Q: What surface of the target does this nanobody cover?

A: The target is a YtkA-like domain-containing protein from Anaerolineae, possibly just one domain of it. The nanobody lies across several strands and adjoining loops, where exposed backbone runs among greasy and polar side chains. All structures and binding outcomes here are computed, not measured.

Q: Here are the starting sequences, numbered straight along each chain with no antibody scheme.

Target: MRVKKSTGWRLGFVATLLLSLGLVTACRSAETEAQPLPEIQTELLVRAPDGPLPVNKSIEVRSRTDASAGVSHVDLYVTLPDNQEVLVRSDAAAFQQKSFTASQTFTPKQVGHYIIKVVGYNLQGKSYSSNAIGFDVQVPPS

Nanobody: QVQLQESGGGLVQPGGSLRLSCAASGTSPFKFMSGWYRQAPGKERELVASINQDDKTNYAESVEGRFTISRDNVKNTLYLQMNSLKPEDTAMYYCRDFARNSWGQGTQVTVSS

Predicted complex (target, then binder):
Amino acid sequence: MRVKKSTGWRLGFVATLLLSLGLVTACRSAETEAQPLPEIQTELLVRAPDGPLPVNKSIEVRSRTDASAGVSHVDLYVTLPDNQEVLVRSDAAAFQQKSFTASQTFTPKQVGHYIIKVVGYNLQGKSYSSNAIGFDVQVPPS
Amino acid sequence: QVQLQESGGGLVQPGGSLRLSCAASGTSPFKFMSGWYRQAPGKERELVASINQDDKTNYAESVEGRFTISRDNVKNTLYLQMNSLKPEDTAMYYCRDFARNSWGQGTQVTVSS
Repeated sequence: MRVKKSTGWRLGFVATLLLSLGLVTACRSAETEAQPLPEIQTELLVRAPDGPLPVNKSIEVRSRTDASAGVSHVDLYVTLPDNQEVLVRSDAAAFQQKSFTASQTFTPKQVGHYIIKVVGYNLQGKSYSSNAIGFDVQVPPS
Repeated sequence: QVQLQESGGGLVQPGGSLRLSCAASGTSPFKFMSGWYRQAPGKERELVASINQDDKTNYAESVEGRFTISRDNVKNTLYLQMNSLKPEDTAMYYCRDFARNSWGQGTQVTVSS
């Protein structure tokens, strides 16, 4: 039956295609604002403090690392008041983890100005340095 | 500065074992994150094992249970013990001391019958 097959195919196919294109376009517009994971990116999740921090008190540095091939680890770097940059600690993500939120600590032992940053690594050995944050450390008022 | 020298690679039959060594010069190597990578022909370099300042180890799923990373801070040497080797483990193996962002030149491991 020529009419039955032709009518069903054209009406069903054309209507479905037009609705599918409209829905796909709308869905793509919403989803194209979502970003794929970068090869490697690390950002600090802490802000510069409003005032000086106390010497000899532990400071928590939170960071997020994203890596499409997986996150290896993050390294916490601190620039001391004498401008020496030192690695404080390294902490690994679980293997294959593509987004890793780390909490790393250090305890300043000197009064002065400090700078912190975190370097993230992917499983292929590529790295990314976060933004840096500066702050002052002082003896608390007695 | 840390200079790294890998050794211990070679040709081995499937099921065999090798122990890779990475000797470091300079002050306080392998104090923080250190690791072994491998790169097979036509593939991306991949981390296979790591160890941090707290002796916490991590392994790629493909080598877990067969490979063991360790270090000797007296000898300034990082090790990779590789057991139950498979043809898929054939690659150039590199050590890395992340604090210095340094690589060795690699040692070849070939697993074939």

What happens when the nanobody's Phe32 goes to Tyr and Phe98 to Tyr?

A: Predicted binding is far weaker. In the parent sequence, meaning the best design so far, Phe32 in CDR1 rests on the target's Leu87, Val88 and Arg89, and Phe98 in CDR3 on its His73 and Tyr121. Each swap adds only a hydroxyl, yet no reliable complex emerges to show what goes amiss.

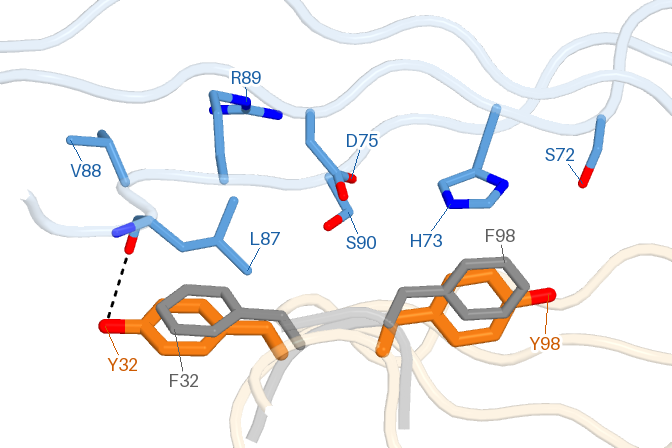
Phe32 to Tyr and Phe98 to Tyr near target His73, Leu87 and Arg89, with old side chains gray, new ones orange and target residues blue. Throughout, dashed lines are the polar contacts of just the one model drawn; some don't hold up in repeat predictions, and the text doesn't count them.

Q: And Phe32 to Tyr with Asn52 to Thr?

A: This ranks far lower. Asn52 in CDR2 hydrogen-bonds to the backbone of target Ser90, which the shorter Thr may not reach. The pose is too uncertain to check that, and the starting design stays the parent.

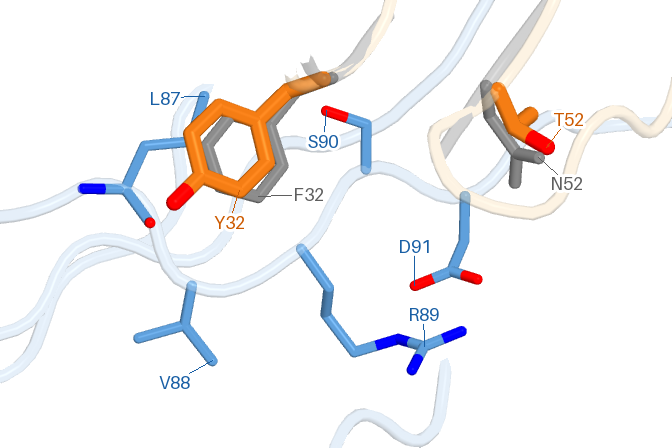
Phe32 to Tyr and Asn52 to Thr, overlaid on the parent's pose, near target Leu87 through Asp91.

Q: What about Met33 to Phe with Asn52 to Asp?

A: The modelled interface improves, and both swaps carry forward. Met33 in CDR1 lies against the target's His73, Ser90 and Ala92. Phe33 keeps His73 and Ala92, plausibly covering them well with its rigid ring. Asp52 loses the hydrogen bond to Ser90 and only grazes it. The ring is the likelier benefit, though this step cannot separate the two.

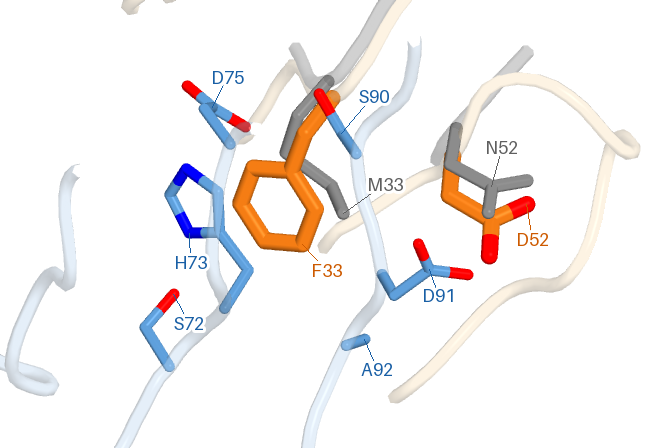
Met33 to Phe and Asn52 to Asp beside target His73, Ser90 and Ala92.

Q: From there, Phe32 to Tyr with Asp52 to Thr?

A: It is predicted to bind better and becomes the parent. Tyr32 keeps the contacts with target Leu87, Val88 and Arg89 and adds a hydrogen bond to the Leu87 backbone. Thr52 merely brushes Ser90 and Ala92, but removes a negative charge near the target's Asp91, which may help. This sequence differs from the second step's only in having Phe33 for Met, so Tyr32 and Thr52 together appear to depend on that ring.

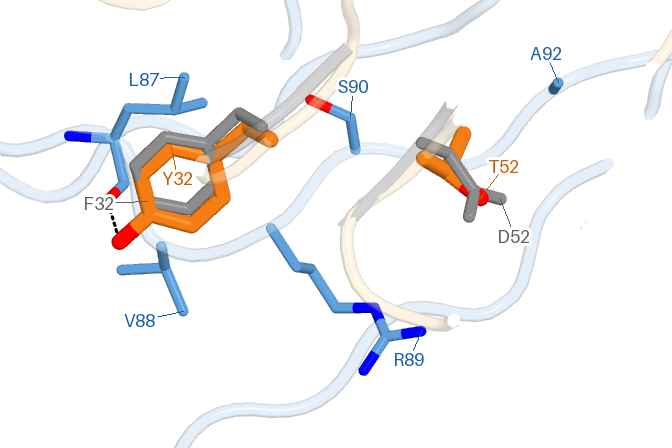
Phe32 to Tyr and Asp52 to Thr beside target Leu87, Arg89, Ser90 and Ala92.

Q: Does Ser28 to Ala change anything?

A: It ranks about level, so the parent stands. This CDR1 position makes no lasting target contact with either side chain, which probably explains the indifference.

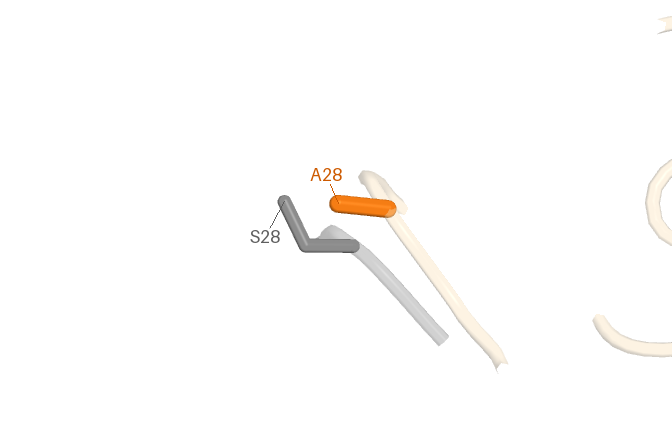
Ser28 to Ala, with no target residue close enough to draw.

Q: How about Tyr59 to Arg with Phe98 to Leu?

A: Predicted binding is essentially unchanged, and neither swap is kept. Position 59 in CDR2 only skims target Phe95, as Tyr or Arg. Leu98 meets His73 and Tyr121 just as Phe did, suggesting a ring is not essential there. Elsewhere, the nanobody's Arg96 settles against target Gly125, while Phe33 leaves Ala92.

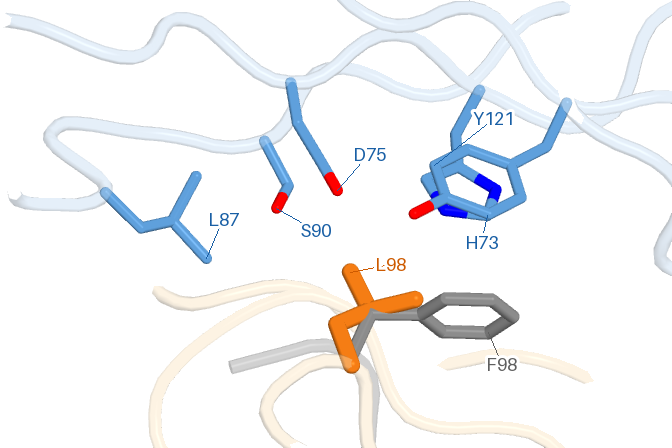
Phe98 to Leu near target His73, Leu87 and Tyr121.

Q: Gln53 to Tyr with Tyr59 to Phe?

A: The modelled interface deteriorates sharply. Gln53 in CDR2 lies along target Arg89 and Ser90 and hydrogen-bonds to the Ser90 backbone. Tyr53 hardly reaches Ser90, and Phe33's backbone hydrogen bond to that residue also disappears. Position 59 stays marginal, so replacing the slender, polar Gln with a bulky ring is the likelier cause.

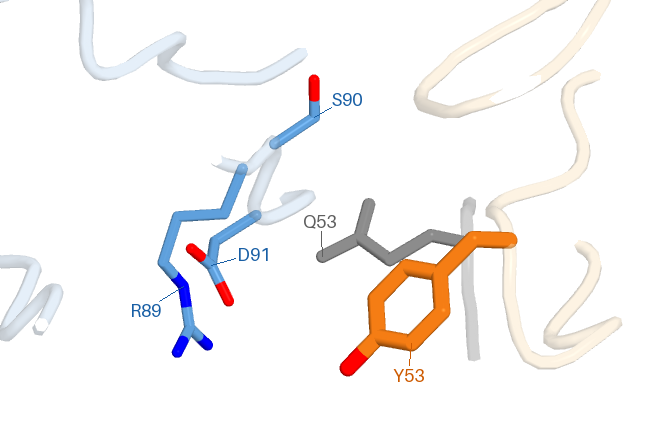
Gln53 to Tyr beside target Arg89, Ser90 and Asp91.

Q: What of Phe33 to Gln with Arg96 to Lys?

A: The pair is computed to be highly unfavorable. Gln gives up the ring against target His73 and Ala92. Lys keeps the charge of Arg96 in CDR3, but may miss its hydrogen bond to the Gly125 backbone. Without a dependable pose, either could be responsible.

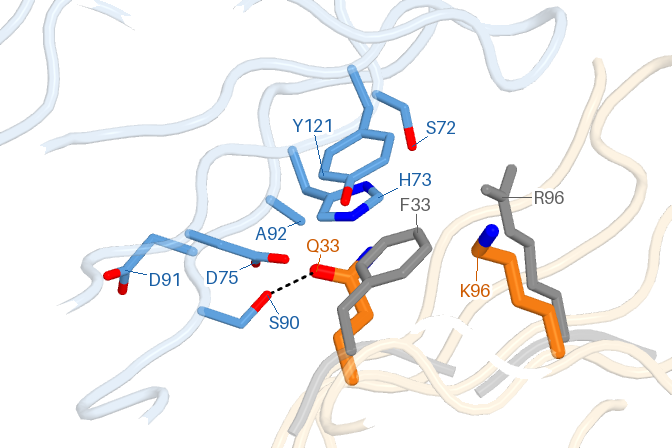
Phe33 to Gln and Arg96 to Lys near target His73, Ser90, Ala92 and Tyr121.

Q: And Phe98 to Tyr alone?

A: That ranks higher and joins the parent sequence. The ring trades the target's His73 and Tyr121 for Leu87, which Tyr32 also touches. Thr52 closes up against Ser90, while Phe33 loses Ala92 and Gln53 lies less snugly on Ser90. These shifts do not clearly explain the gain, but the swap itself is isolated. The same two tyrosines fared badly in the first step, alongside Met33 and Asn52, so context matters.

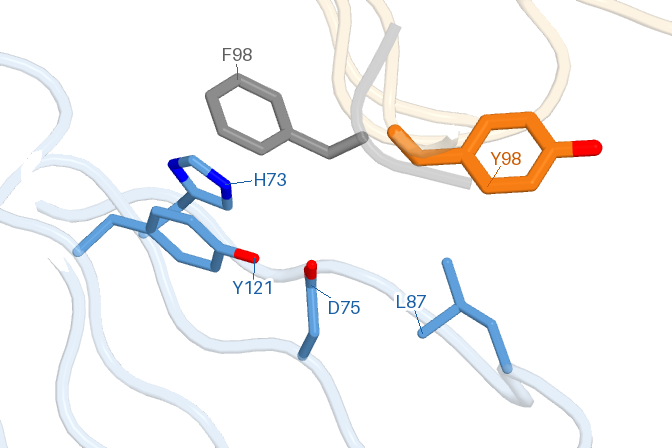
Phe98 to Tyr among target His73, Asp75, Leu87 and Tyr121.

Q: What follows from Thr52 to Arg with Tyr59 to Phe?

A: The design is predicted to bind much worse, with no trustworthy pose. Thr52 sits against target Ser90, where a long Arg may not fit despite the acidic Asp91 nearby. Position 59 has little contact to lose, though its share is not isolated.

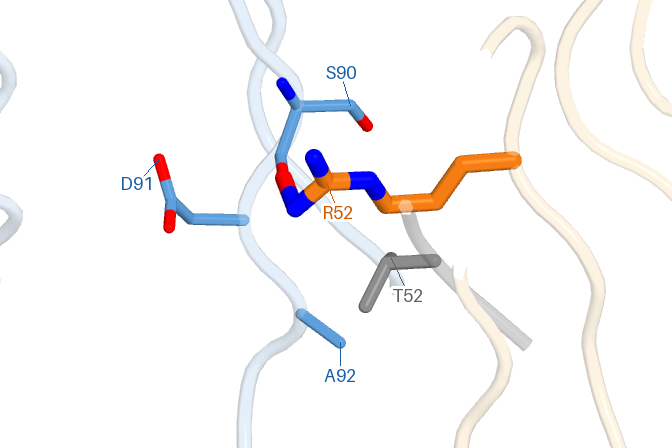
Thr52 to Arg near target Ser90, Asp91 and Ala92.

Q: Phe33 to Asp with Thr52 to Gly?

A: Predicted binding weakens greatly, and the nanobody finds no definite placement. Asp puts a small, charged group where a ring covered target His73, and Gly removes the side chain touching Ser90. Both changes plausibly leave gaps.

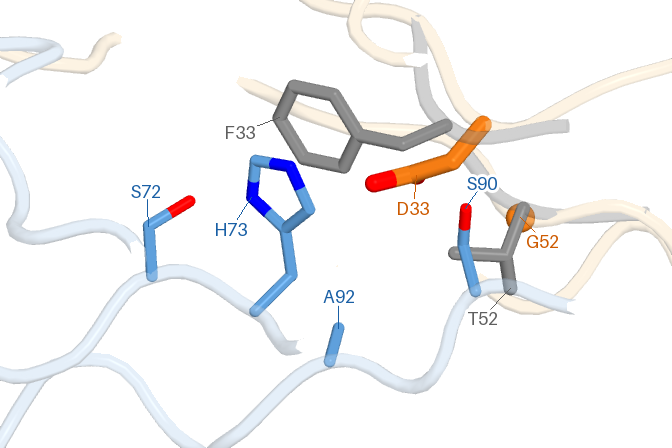
Phe33 to Asp and Thr52 to Gly, overlaid on the parent's pose, near target His73, Ser90 and Ala92.

Q: How does Tyr32 to Asn with Asn58 to Ser fare?

A: It ranks well below the parent, by a large margin. Asn32 still touches target Leu87 but loses Val88, Arg89 and the backbone hydrogen bond. Ser58 in CDR2 keeps Asn's contact with Phe95, so the lost ring probably matters more. The nanobody's Thr52 leaves Ser90, Tyr98 returns from Leu87 to His73 and Tyr121, and framework Tyr37 meets Gly125.

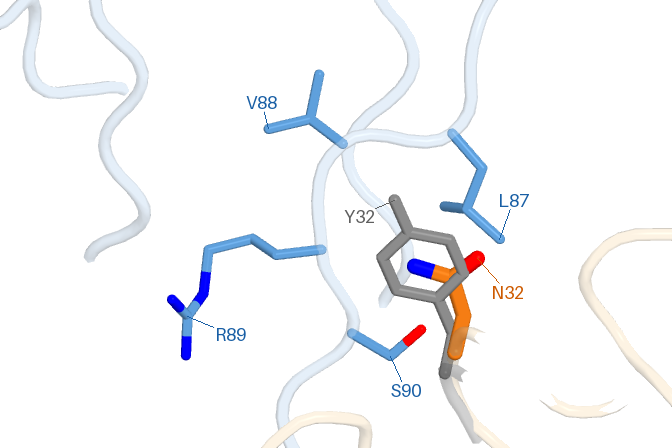
Tyr32 to Asn beside target Leu87, Val88, Arg89 and Ser90.

Q: And Phe33 to Ile with Thr52 to Asn?

A: The combination is computed to be strongly unfavorable and gives no settled pose. Asn52 bonded to target Ser90 in the starting design, so suspicion leans toward Ile33, whose short, branched shape may cover His73 poorly.

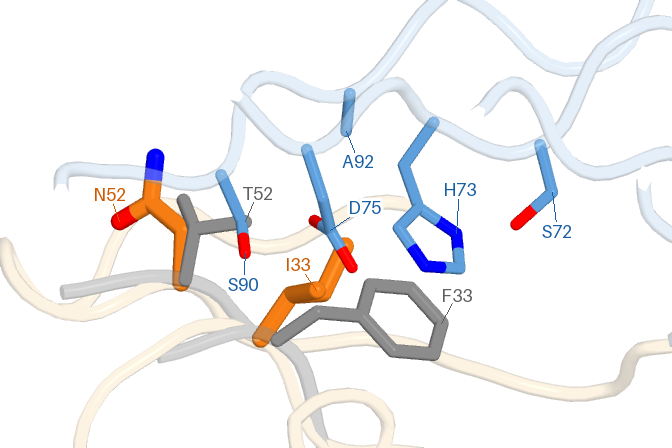
Phe33 to Ile and Thr52 to Asn, overlaid on the parent's pose, near target His73, Ser90 and Ala92.

Q: What does Phe33 to Leu do by itself?

A: The modelled interface deteriorates severely, leaving no credible arrangement. Leu is hydrophobic too, so greasiness alone seems insufficient against target His73. It may lack the reach of Phe or the original Met.

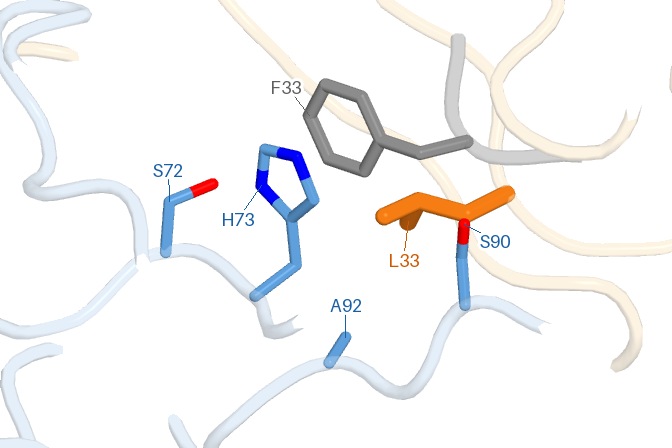
Phe33 to Leu near target Ser72, His73, Ser90 and Ala92.

Q: Phe33 to His?

A: Much weaker binding is predicted, again without a reliable pose. His offers target His73 a flat ring, but a smaller, more polar one. The site apparently wants both size and a nonpolar surface.

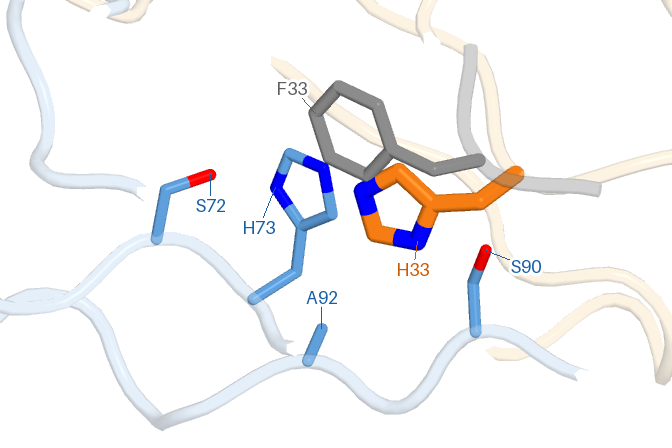
Phe33 to His, overlaid on the parent's pose, near target Ser72, His73, Ser90 and Ala92.

Q: What about Tyr59 to His with Tyr98 to Val?

A: The modelled interface holds about steady, and the parent is retained. His59 grazes target Phe95 as Tyr did, and Val98 keeps the contact with Leu87. A small hydrophobic side chain seems able to serve there, at least in this pairing.

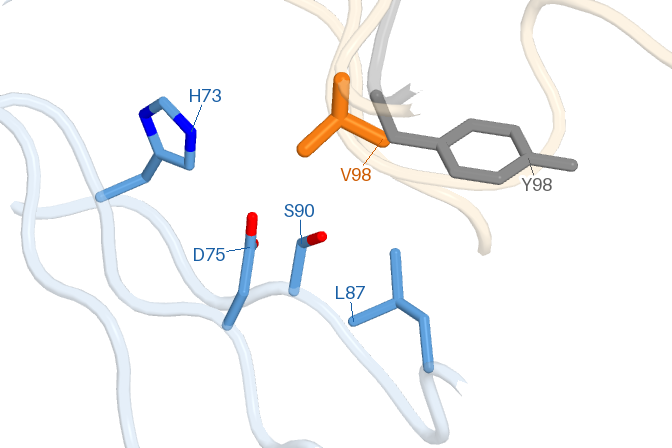
Tyr98 to Val near target His73, Asp75, Leu87 and Ser90.

Q: Which design comes out best overall?

A: The one carrying Phe32 to Tyr, Met33 to Phe, Asn52 to Thr and Phe98 to Tyr. It ranks far above the start, and its predicted interface is confident.

Final sequence: QVQLQESGGGLVQPGGSLRLSCAASGTSPFKYFSGWYRQAPGKERELVASITQDDKTNYAESVEGRFTISRDNVKNTLYLQMNSLKPEDTAMYYCRDYARNSWGQGTQVTVSS

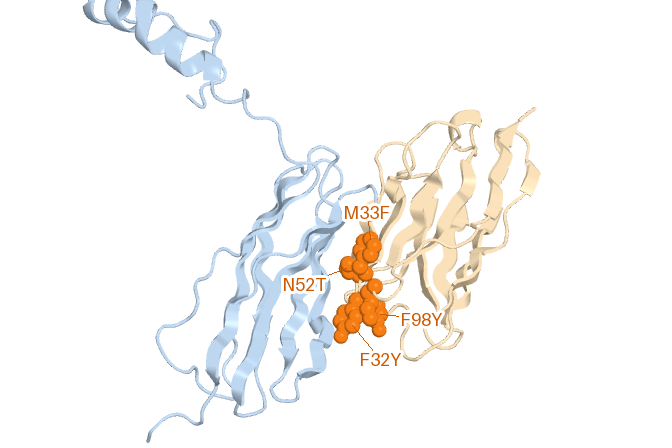
The whole final complex, with the target pale blue, the nanobody pale orange and side chains that differ from the start as orange spheres.

Q: So what does this target want from a binder?

A: The predictions favor close coverage of the target strand around Leu87 to Ser90, with hydrogen bonds to its backbone. On the nanobody, that means Phe33 against His73 and, with it in place, Tyr32 along Leu87 to Arg89. They also favor a compact, neutral Thr52 beside Ser90, Gln53 bonding to the Ser90 backbone, and Tyr98 against Leu87, although position 98 tolerates aliphatic side chains.

A second patch involves Asn58 and the framework. The nanobody's Leu47, Asn58 and Ala60 surround target Phe95, Leu47 pairs its backbone with Leu123, and Glu44 meets Gln124. Those framework positions are untested, while 28 and 59 appear permissive.

The predictions most clearly disfavor Leu or His at 33. Paired swaps also caution against Gln, Asp or Ile there, a small polar residue at 32, Arg or Gly at 52, a bulky ring at 53 and Lys at 96.